Q: A glutamate on a helix of Aneurinibacillus migulanus fructosamine-3-kinase sits amid polar side chains from a 64-residue minibinder.

The target is MPDFVYEHLKEHDIVAEHSISGGDICEAMTVLVDGERCFLKWRADAPPRFFTWESEGLITLKNAHNTKQTGIHVPEVKQVGEKFLLLEWMEPGSKTATTAEVLGQGLALQHQCVASVFGQKDDGFIGRLTQPKGQDEDWASLYATKRLAPFLSFGDSLWPCQRLQRLETLCVRINDLLDHKPLPSLLHGDLWSGNWMVVQTANGIVPALIDPAVSYGDREQDLAMTELFGGFPSSFYNAYNEVYPIDHAGYEERRPLYQLYYLLVHLALFGESYGTSVDQILKHYVE

The starting binder is MNYTPEEEAELKKKAVKAFREALRRNEFESEEDIERTMELLEYFGEKGDEQAERYYQIQLRAFR

Computed backbone of the complex, before any changes:
Amino acid sequence: MPDFVYEHLKEHDIVAEHSISGGDICEAMTVLVDGERCFLKWRADAPPRFFTWESEGLITLKNAHNTKQTGIHVPEVKQVGEKFLLLEWMEPGSKTATTAEVLGQGLALQHQCVASVFGQKDDGFIGRLTQPKGQDEDWASLYATKRLAPFLSFGDSLWPCQRLQRLETLCVRINDLLDHKPLPSLLHGDLWSGNWMVVQTANGIVPALIDPAVSYGDREQDLAMTELFGGFPSSFYNAYNEVYPIDHAGYEERRPLYQLYYLLVHLALFGESYGTSVDQILKHYVE
Amino acid sequence: MNYTPEEEAELKKKAVKAFREALRRNEFESEEDIERTMELLEYFGEKGDEQAERYYQIQLRAFR
Repeated sequence: MPDFVYEHLKEHDIVAEHSISGGDICEAMTVLVDGERCFLKWRADAPPRFFTWESEGLITLKNAHNTKQTGIHVPEVKQVGEKFLLLEWMEPGSKTATTAEVLGQGLALQHQCVASVFGQKDDGFIGRLTQPKGQDEDWASLYATKRLAPFLSFGDSLWPCQRLQRLETLCVRINDLLDHKPLPSLLHGDLWSGNWMVVQTANGIVPALIDPAVSYGDREQDLAMTELFGGFPSSFYNAYNEVYPIDHAGYEERRPLYQLYYLLVHLALFGESYGTSVDQILKHYVE
Repeated sequence: MNYTPEEEAELKKKAVKAFREALRRNEFESEEDIERTMELLEYFGEKGDEQAERYYQIQLRAFR
């Protein structure tokens, strides 16, 4: 456990327990803080506000799920530092037939929490990348300028010229593609199958959400991310649609456009193994 | 003062790079940089440079 965690929590009795493997961005372990088991994650090279922004997102999600009584658990933030986040420990549970249904219904209720504008007030993060701040009443403008266009800077020396031109063209044409006038819904922002889990609570076994990149946007963006790498059963989607039906035909047309953001993130972080998927989506919309 | 075609090409490249960097950082370094970059992208777009026109259209949404 790093010295900066001991120093920040020096007024507490702290005992390191077990390292937890599997995180790509942060180190993680269980710790006892004054006898209470907690989940500690840290990153020695964290940029300013890295954990602060995550903690604000968790608090926002927790408040929404408590207010809407969704049955989805969000871990309590115990402490936050510049280079670490201390969370409630959640005992893993076994997935049941009903946990995916609760997740679907609860996500739909979360998406009914709307803001007055799209976007976010402060710079945030998606993985190691910045998710730019910005607020706009026009979703198409926000998505193009704050989610897609920042990747144009990665094209100067690393991308094929055709990929760069296609992304430029897509950003110019964004209003023709995003003309459906969505509400500014509270998004999880990074909802792939690794960012939900099933947990044991005093009130039973429930789904939980972790590792958000909270922003306000089109709810279809969260749904598109659940489909990008798979791992969500049909019962999740059925339960979601019972609570908050989608325009299925319109969503089918927009889904690759929303998946494009996450594929661009992966291309930037992990390289050209994601390039074919990005190029196929770009070609689909601009050619 | 008139620029040669080679000087204009260099000015356009610099304007595109400045705008890409501002998109990445979510800000320009100064108000003068915004104005200069906007003027150059508009100028080259009006002359038929398709890339400059695309960046000009993106800029109108990004840095109002």

How do they meet?

A: That glutamate, Glu168, meets binder Arg20, Gln51, Arg54 and Tyr55. Binder helices 1 and 3 lie against the target, and Asn26 reaches in from a loop. Residues numbered above 100 here are the target's, and the rest are the binder's. All structures and outcomes are computed, so experiments might show something different.

Q: Does binding survive Tyr55Asn and Ala62Ser intact?

A: No, predicted binding weakens sharply, and no reliable complex emerges. Tyr55 rests against target Leu152 and hydrogen-bonds to Glu168, while Ala62 touches Thr145. Asparagine may be too short to replace the ring, but the serine could also matter.

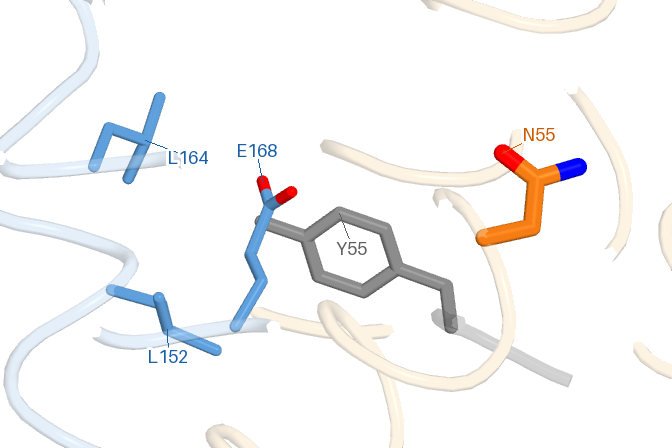
Tyr55Asn is overlaid on the earlier pose, with the old side chain gray, the new one orange, and target Leu152, Leu164 and Glu168 blue. Here and below, any dashes link polar atoms that lie close in one sampled model; some don't hold up in repeat predictions, and the text doesn't count them.

Q: Does binding rise after Arg24Gln, Asn26Asp, Arg54Asn and Arg64Ile?

A: No, it is predicted to fall steeply, leaving the binder's placement uncertain. The mutations remove the arginine salt bridges from position 54 to target Glu168 and from 64 to Asp136, plausibly a costly loss against an acidic surface.

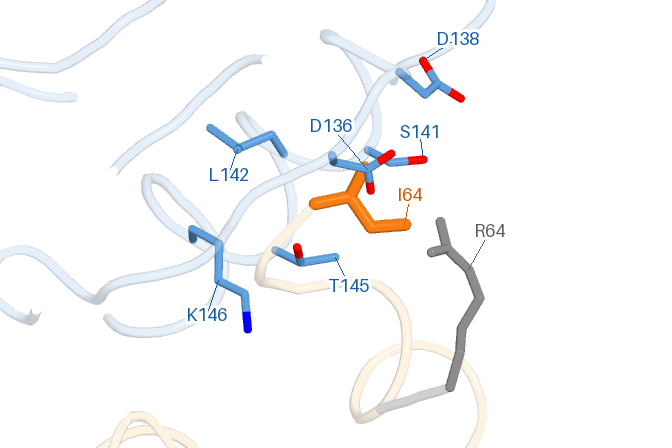
Arg64Ile is overlaid on the earlier pose near target Asp136 and Asp138.

Q: Which binds more tightly, the running best or a variant with Lys14Glu, Arg24Gly, Gln51Arg and Glu53Gly?

A: The variant, by prediction, so all four mutations carry forward. On helix 3, Arg51 turns a hydrogen bond to target Glu168 into a salt bridge. Gly24 only grazes Ser153, where arginine packed, and positions 14 and 53 have no lasting target contact. The new charge pair is a likely contributor, though it isn't isolated.

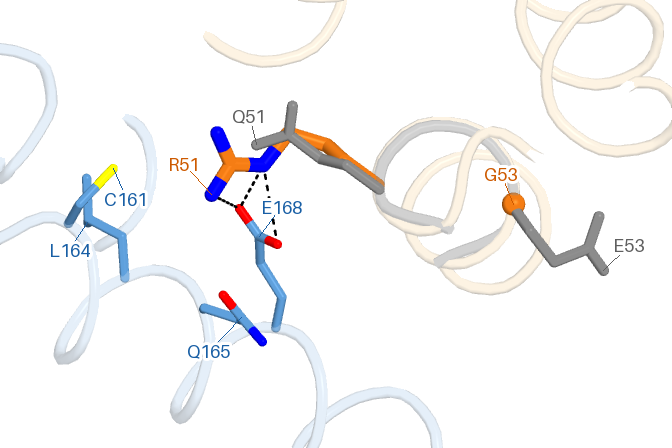
Gln51Arg and Glu53Gly appear with target Leu164, Gln165 and Glu168.

Q: How does Ile34Met stack up against the running best?

A: Ahead in predicted binding, and it is kept. Neither side chain at this helix 2 position steadily touches the target, so the contacts don't explain the gain.

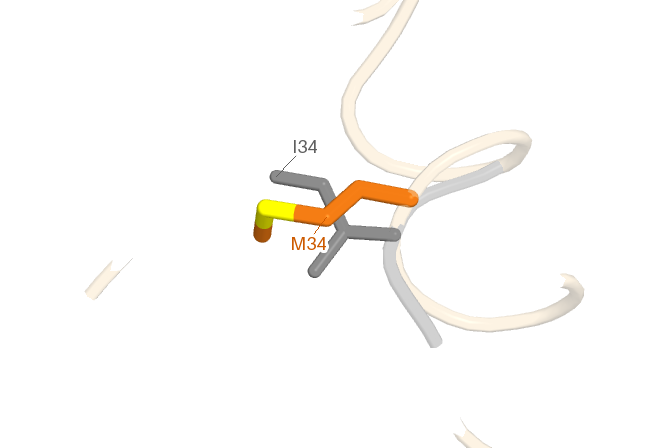
Ile34Met is shown with no target residue close enough to draw.

Q: Does binding withstand Arg20Ile, Asn26Asp, Arg51Tyr and Arg61Thr?

A: No, modelled binding is far weaker, with no dependable arrangement. In the running best, Arg20 pairs with target Asp156, Arg51 bridges Asp156 and Glu168, and Arg61 hydrogen-bonds to the Cys171 backbone. Neutral replacements cannot keep those salt bridges, which may explain the drop.

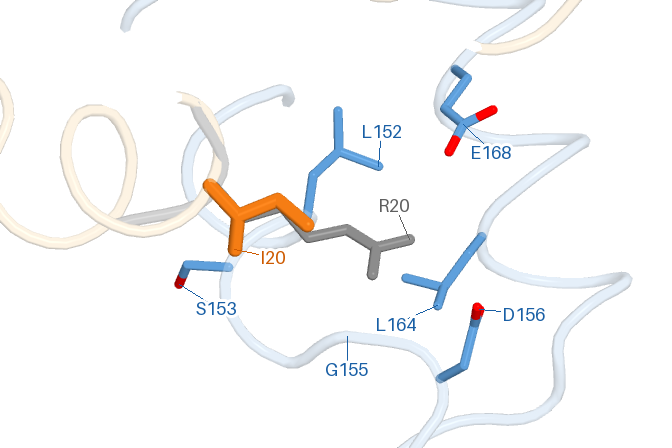
Arg20Ile is overlaid on the earlier pose beside target Ser153, Gly155 and Asp156.

Q: Is binding stronger after Leu23Phe, Asn26Asp, Tyr55Arg and Arg61Gly?

A: No, it falls heavily in the prediction, and the new contacts are unresolved. Leu23 fits against target Ala149 and Leu152, where phenylalanine might crowd. Aspartate lacks the donor group that Asn26 can offer the Lys133 backbone. No single mutation can be blamed.

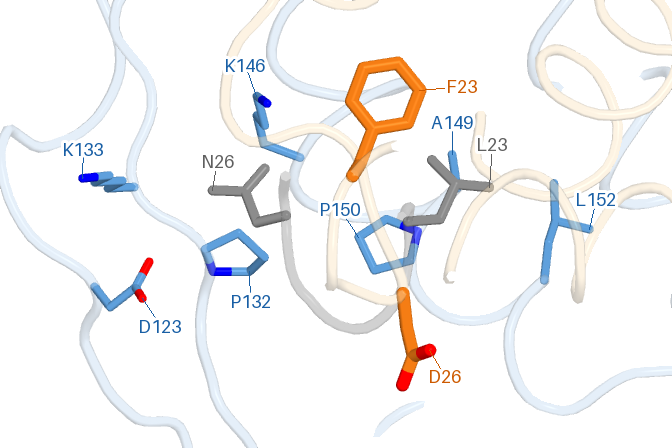
Leu23Phe and Asn26Asp are overlaid on the earlier pose near target Lys133, Lys146, Ala149 and Leu152.

Q: Compare Leu23Gln plus Arg51Asn with the running best: which holds tighter?

A: The running best, by a wide predicted margin. The variant has no trustworthy placement, perhaps because it both puts a polar group on the target's Ala149 and Leu152 patch and removes the charge facing Asp156 and Glu168.

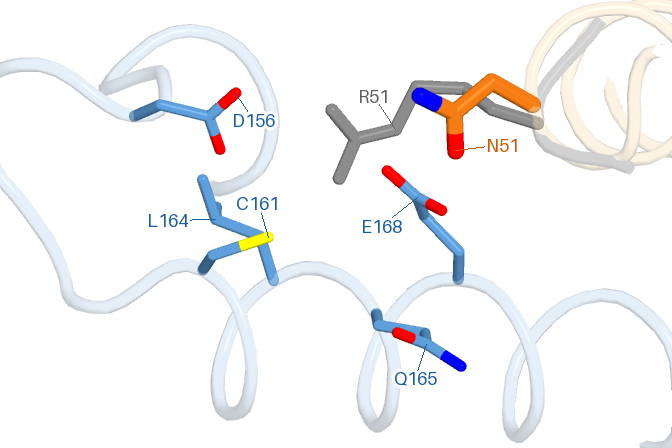
Arg51Asn is overlaid on the earlier pose near target Asp156 and Glu168.

Q: Where does a step with Asn26Gly, Met38Lys, Leu41Phe and Arg51Glu stand?

A: Far behind in computed binding. Gly26 loses asparagine's hold on target Pro132, Lys133 and Lys146, while Glu51 puts negative charge beside Glu168, probably repelling it. Positions 38 and 41 make no steady target contact before or after.

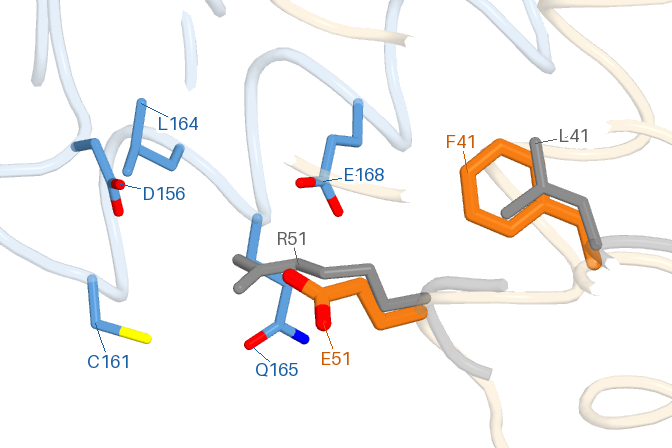
Arg51Glu and Leu41Phe appear with target Asp156 and Glu168.

Q: Does binding survive Gln59Leu and Arg61Met?

A: Yes, it is predicted to improve, and both join the running best. Position 61 trades its hydrogen bond to the target's Cys171 backbone for packing against Ser141 and Thr145. Flexible, nonpolar methionine may suit that surface, although Leu59, which makes no steady target contact, could help indirectly.

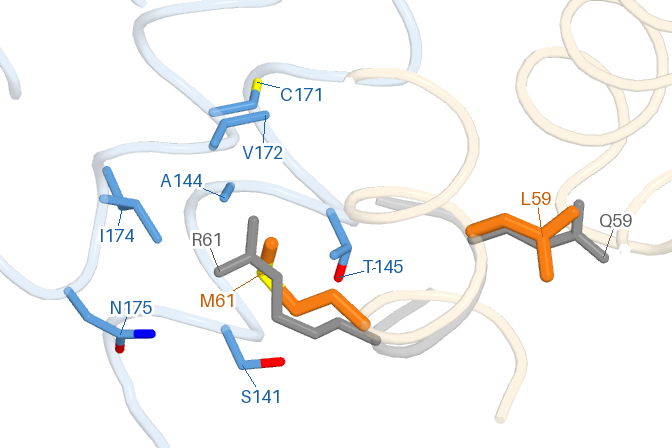
Arg61Met and Gln59Leu appear with target Ser141, Thr145 and Cys171.

Q: Does binding increase with Ile58Asn and Met61Asn?

A: No, expected binding drops greatly, without a convincing complex. Ile58 lies against target Glu168, Cys171 and Val172, and Met61 against Ser141 and Thr145. Small polar amides probably cannot reproduce that packing.

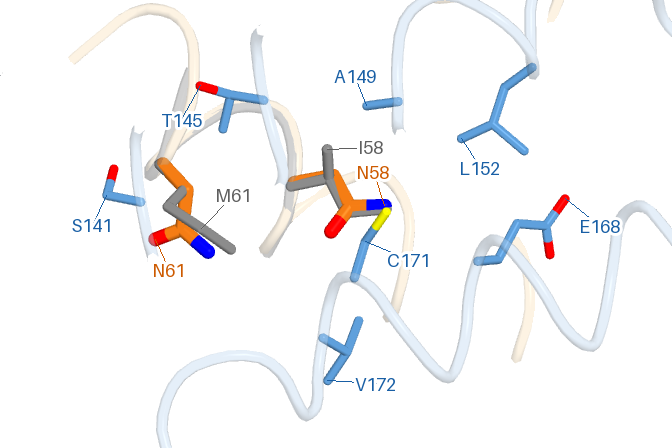
Ile58Asn and Met61Asn are overlaid on the earlier pose near target Thr145, Cys171 and Val172.

Q: Which binds more tightly, Ala62Met or the running best?

A: Neither, as they look equivalent in the prediction, so Ala62 stays. Both side chains touch target Thr145. Elsewhere Met61 gains contact with Ile174 while Ile58 loses Val172, changes that may cancel.

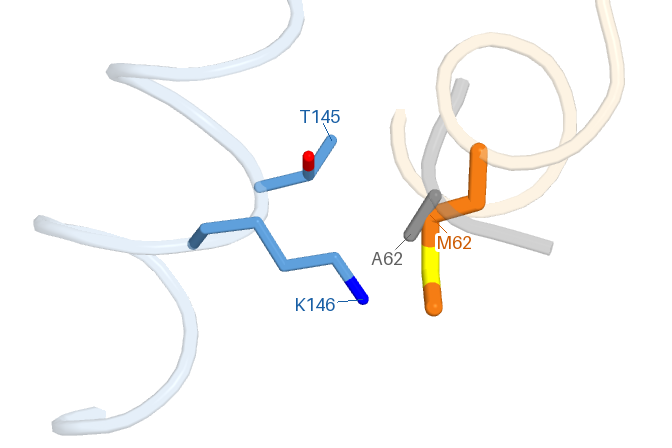
Ala62Met appears beside target Thr145 and Lys146.

Q: How do Met61Lys and Ala62Gly together measure up?

A: Far behind in predicted binding, with no settled placement. Both original residues rest on target Thr145. Lysine brings charge there, while glycine removes a methyl group and may loosen the helix, so either could be responsible.

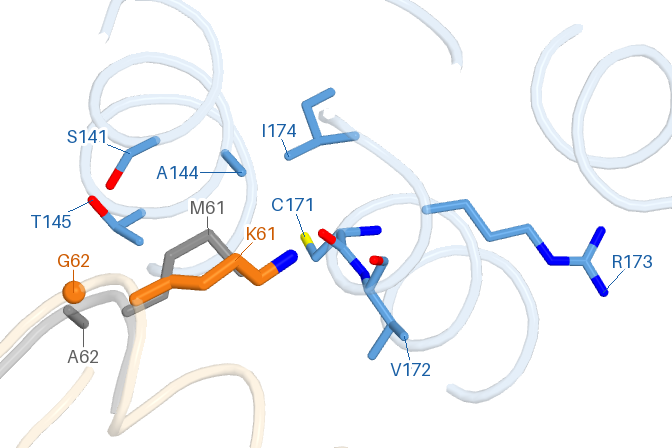
Met61Lys and Ala62Gly are overlaid on the earlier pose near target Ser141 and Thr145.

Q: Does binding stay intact through Gly24Arg, Asn26Gly, Arg51Glu and Tyr55Arg?

A: No, it weakens greatly in the model. Arg55 forms a salt bridge with target Glu168, but Glu51 sets a like charge beside that same residue. Gly26 merely brushes Lys146, and Arg24 skims Pro132, Pro150 and Ser153. The new bridge apparently cannot offset the losses.

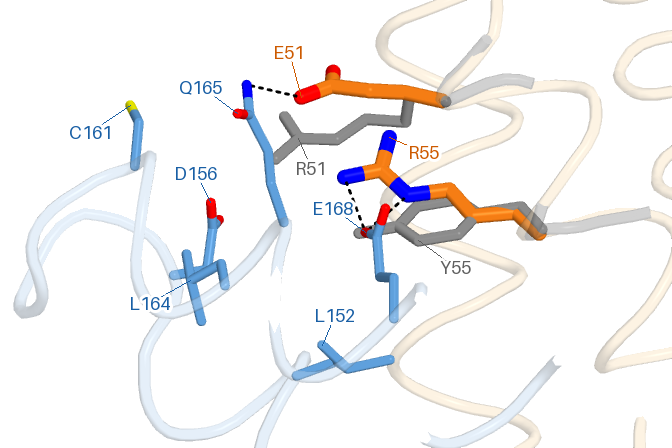
Arg51Glu and Tyr55Arg appear with target Leu152, Asp156 and Glu168.

Q: Does binding rise after Asn26Glu alone?

A: No, the predicted fall is large. Glutamate still touches target Pro132 but loses the hydrogen bonds to Lys146 and the Lys133 backbone. Despite the nearby lysines, this spot seems to prefer a short amide that can both donate and accept hydrogen bonds.

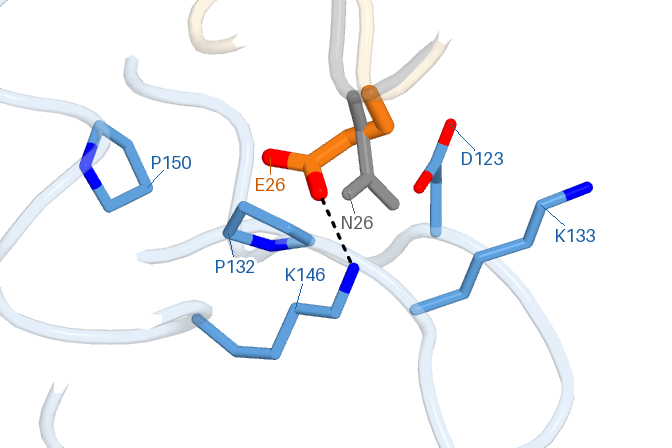
Asn26Glu appears with target Pro132, Lys133 and Lys146.

Q: Set Glu8Asp, Gly24Ala, Asn26Gly and Arg51Gln against the running best: which design binds better?

A: The running best, with the variant plainly weaker by prediction. Gln51 hydrogen-bonds to target Glu168 but forms no salt bridges, and Gly26 offers only a backbone hydrogen bond to Lys146. Ala24 makes glancing contacts and Asp8 no steady ones. The loss is milder than in the steps combining Gly26 with Glu51, perhaps because glutamine avoids repulsion.

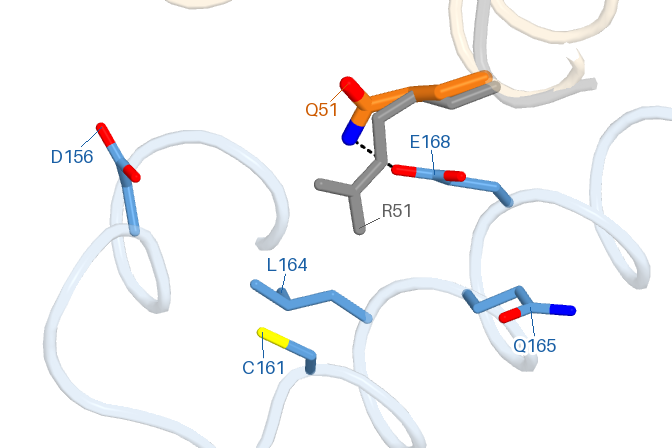
Arg51Gln appears with target Asp156 and Glu168.

Q: Which design is best overall?

A: The one carrying Lys14Glu, Arg24Gly, Ile34Met, Gln51Arg, Glu53Gly, Gln59Leu and Arg61Met, which is predicted to bind far better than the start.

Its sequence is MNYTPEEEAELKKEAVKAFREALGRNEFESEEDMERTMELLEYFGEKGDERAGRYYQILLMAFR

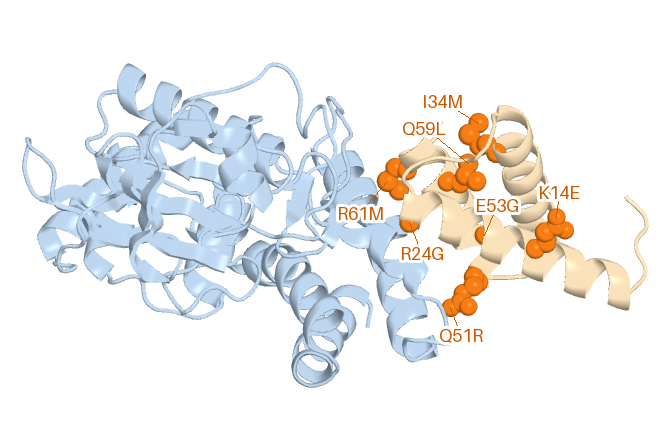
The final complex shows the target in pale blue and the binder in pale orange, with side chains that differ from the start as orange spheres.

Q: What does this target want from a binder?

A: The predictions favor positive charge facing target Asp156 and Glu168, supplied by binder Arg20, Arg51 and Arg54, with Tyr55 hydrogen-bonding to Glu168. They favor asparagine at 26 for Lys146 and the Lys133 backbone, a preference backed by a lone mutation. They also favor nonpolar packing: Leu23 on Ala149 and Leu152, Ile58 on Cys171 and Val172, Met61 on Ser141 and Thr145, and alanine or methionine at 62.

They disfavor acids or glycine at 26, loss or reversal of the charge at 51, and polar replacements at the packing positions, though most of that evidence comes from combined mutations.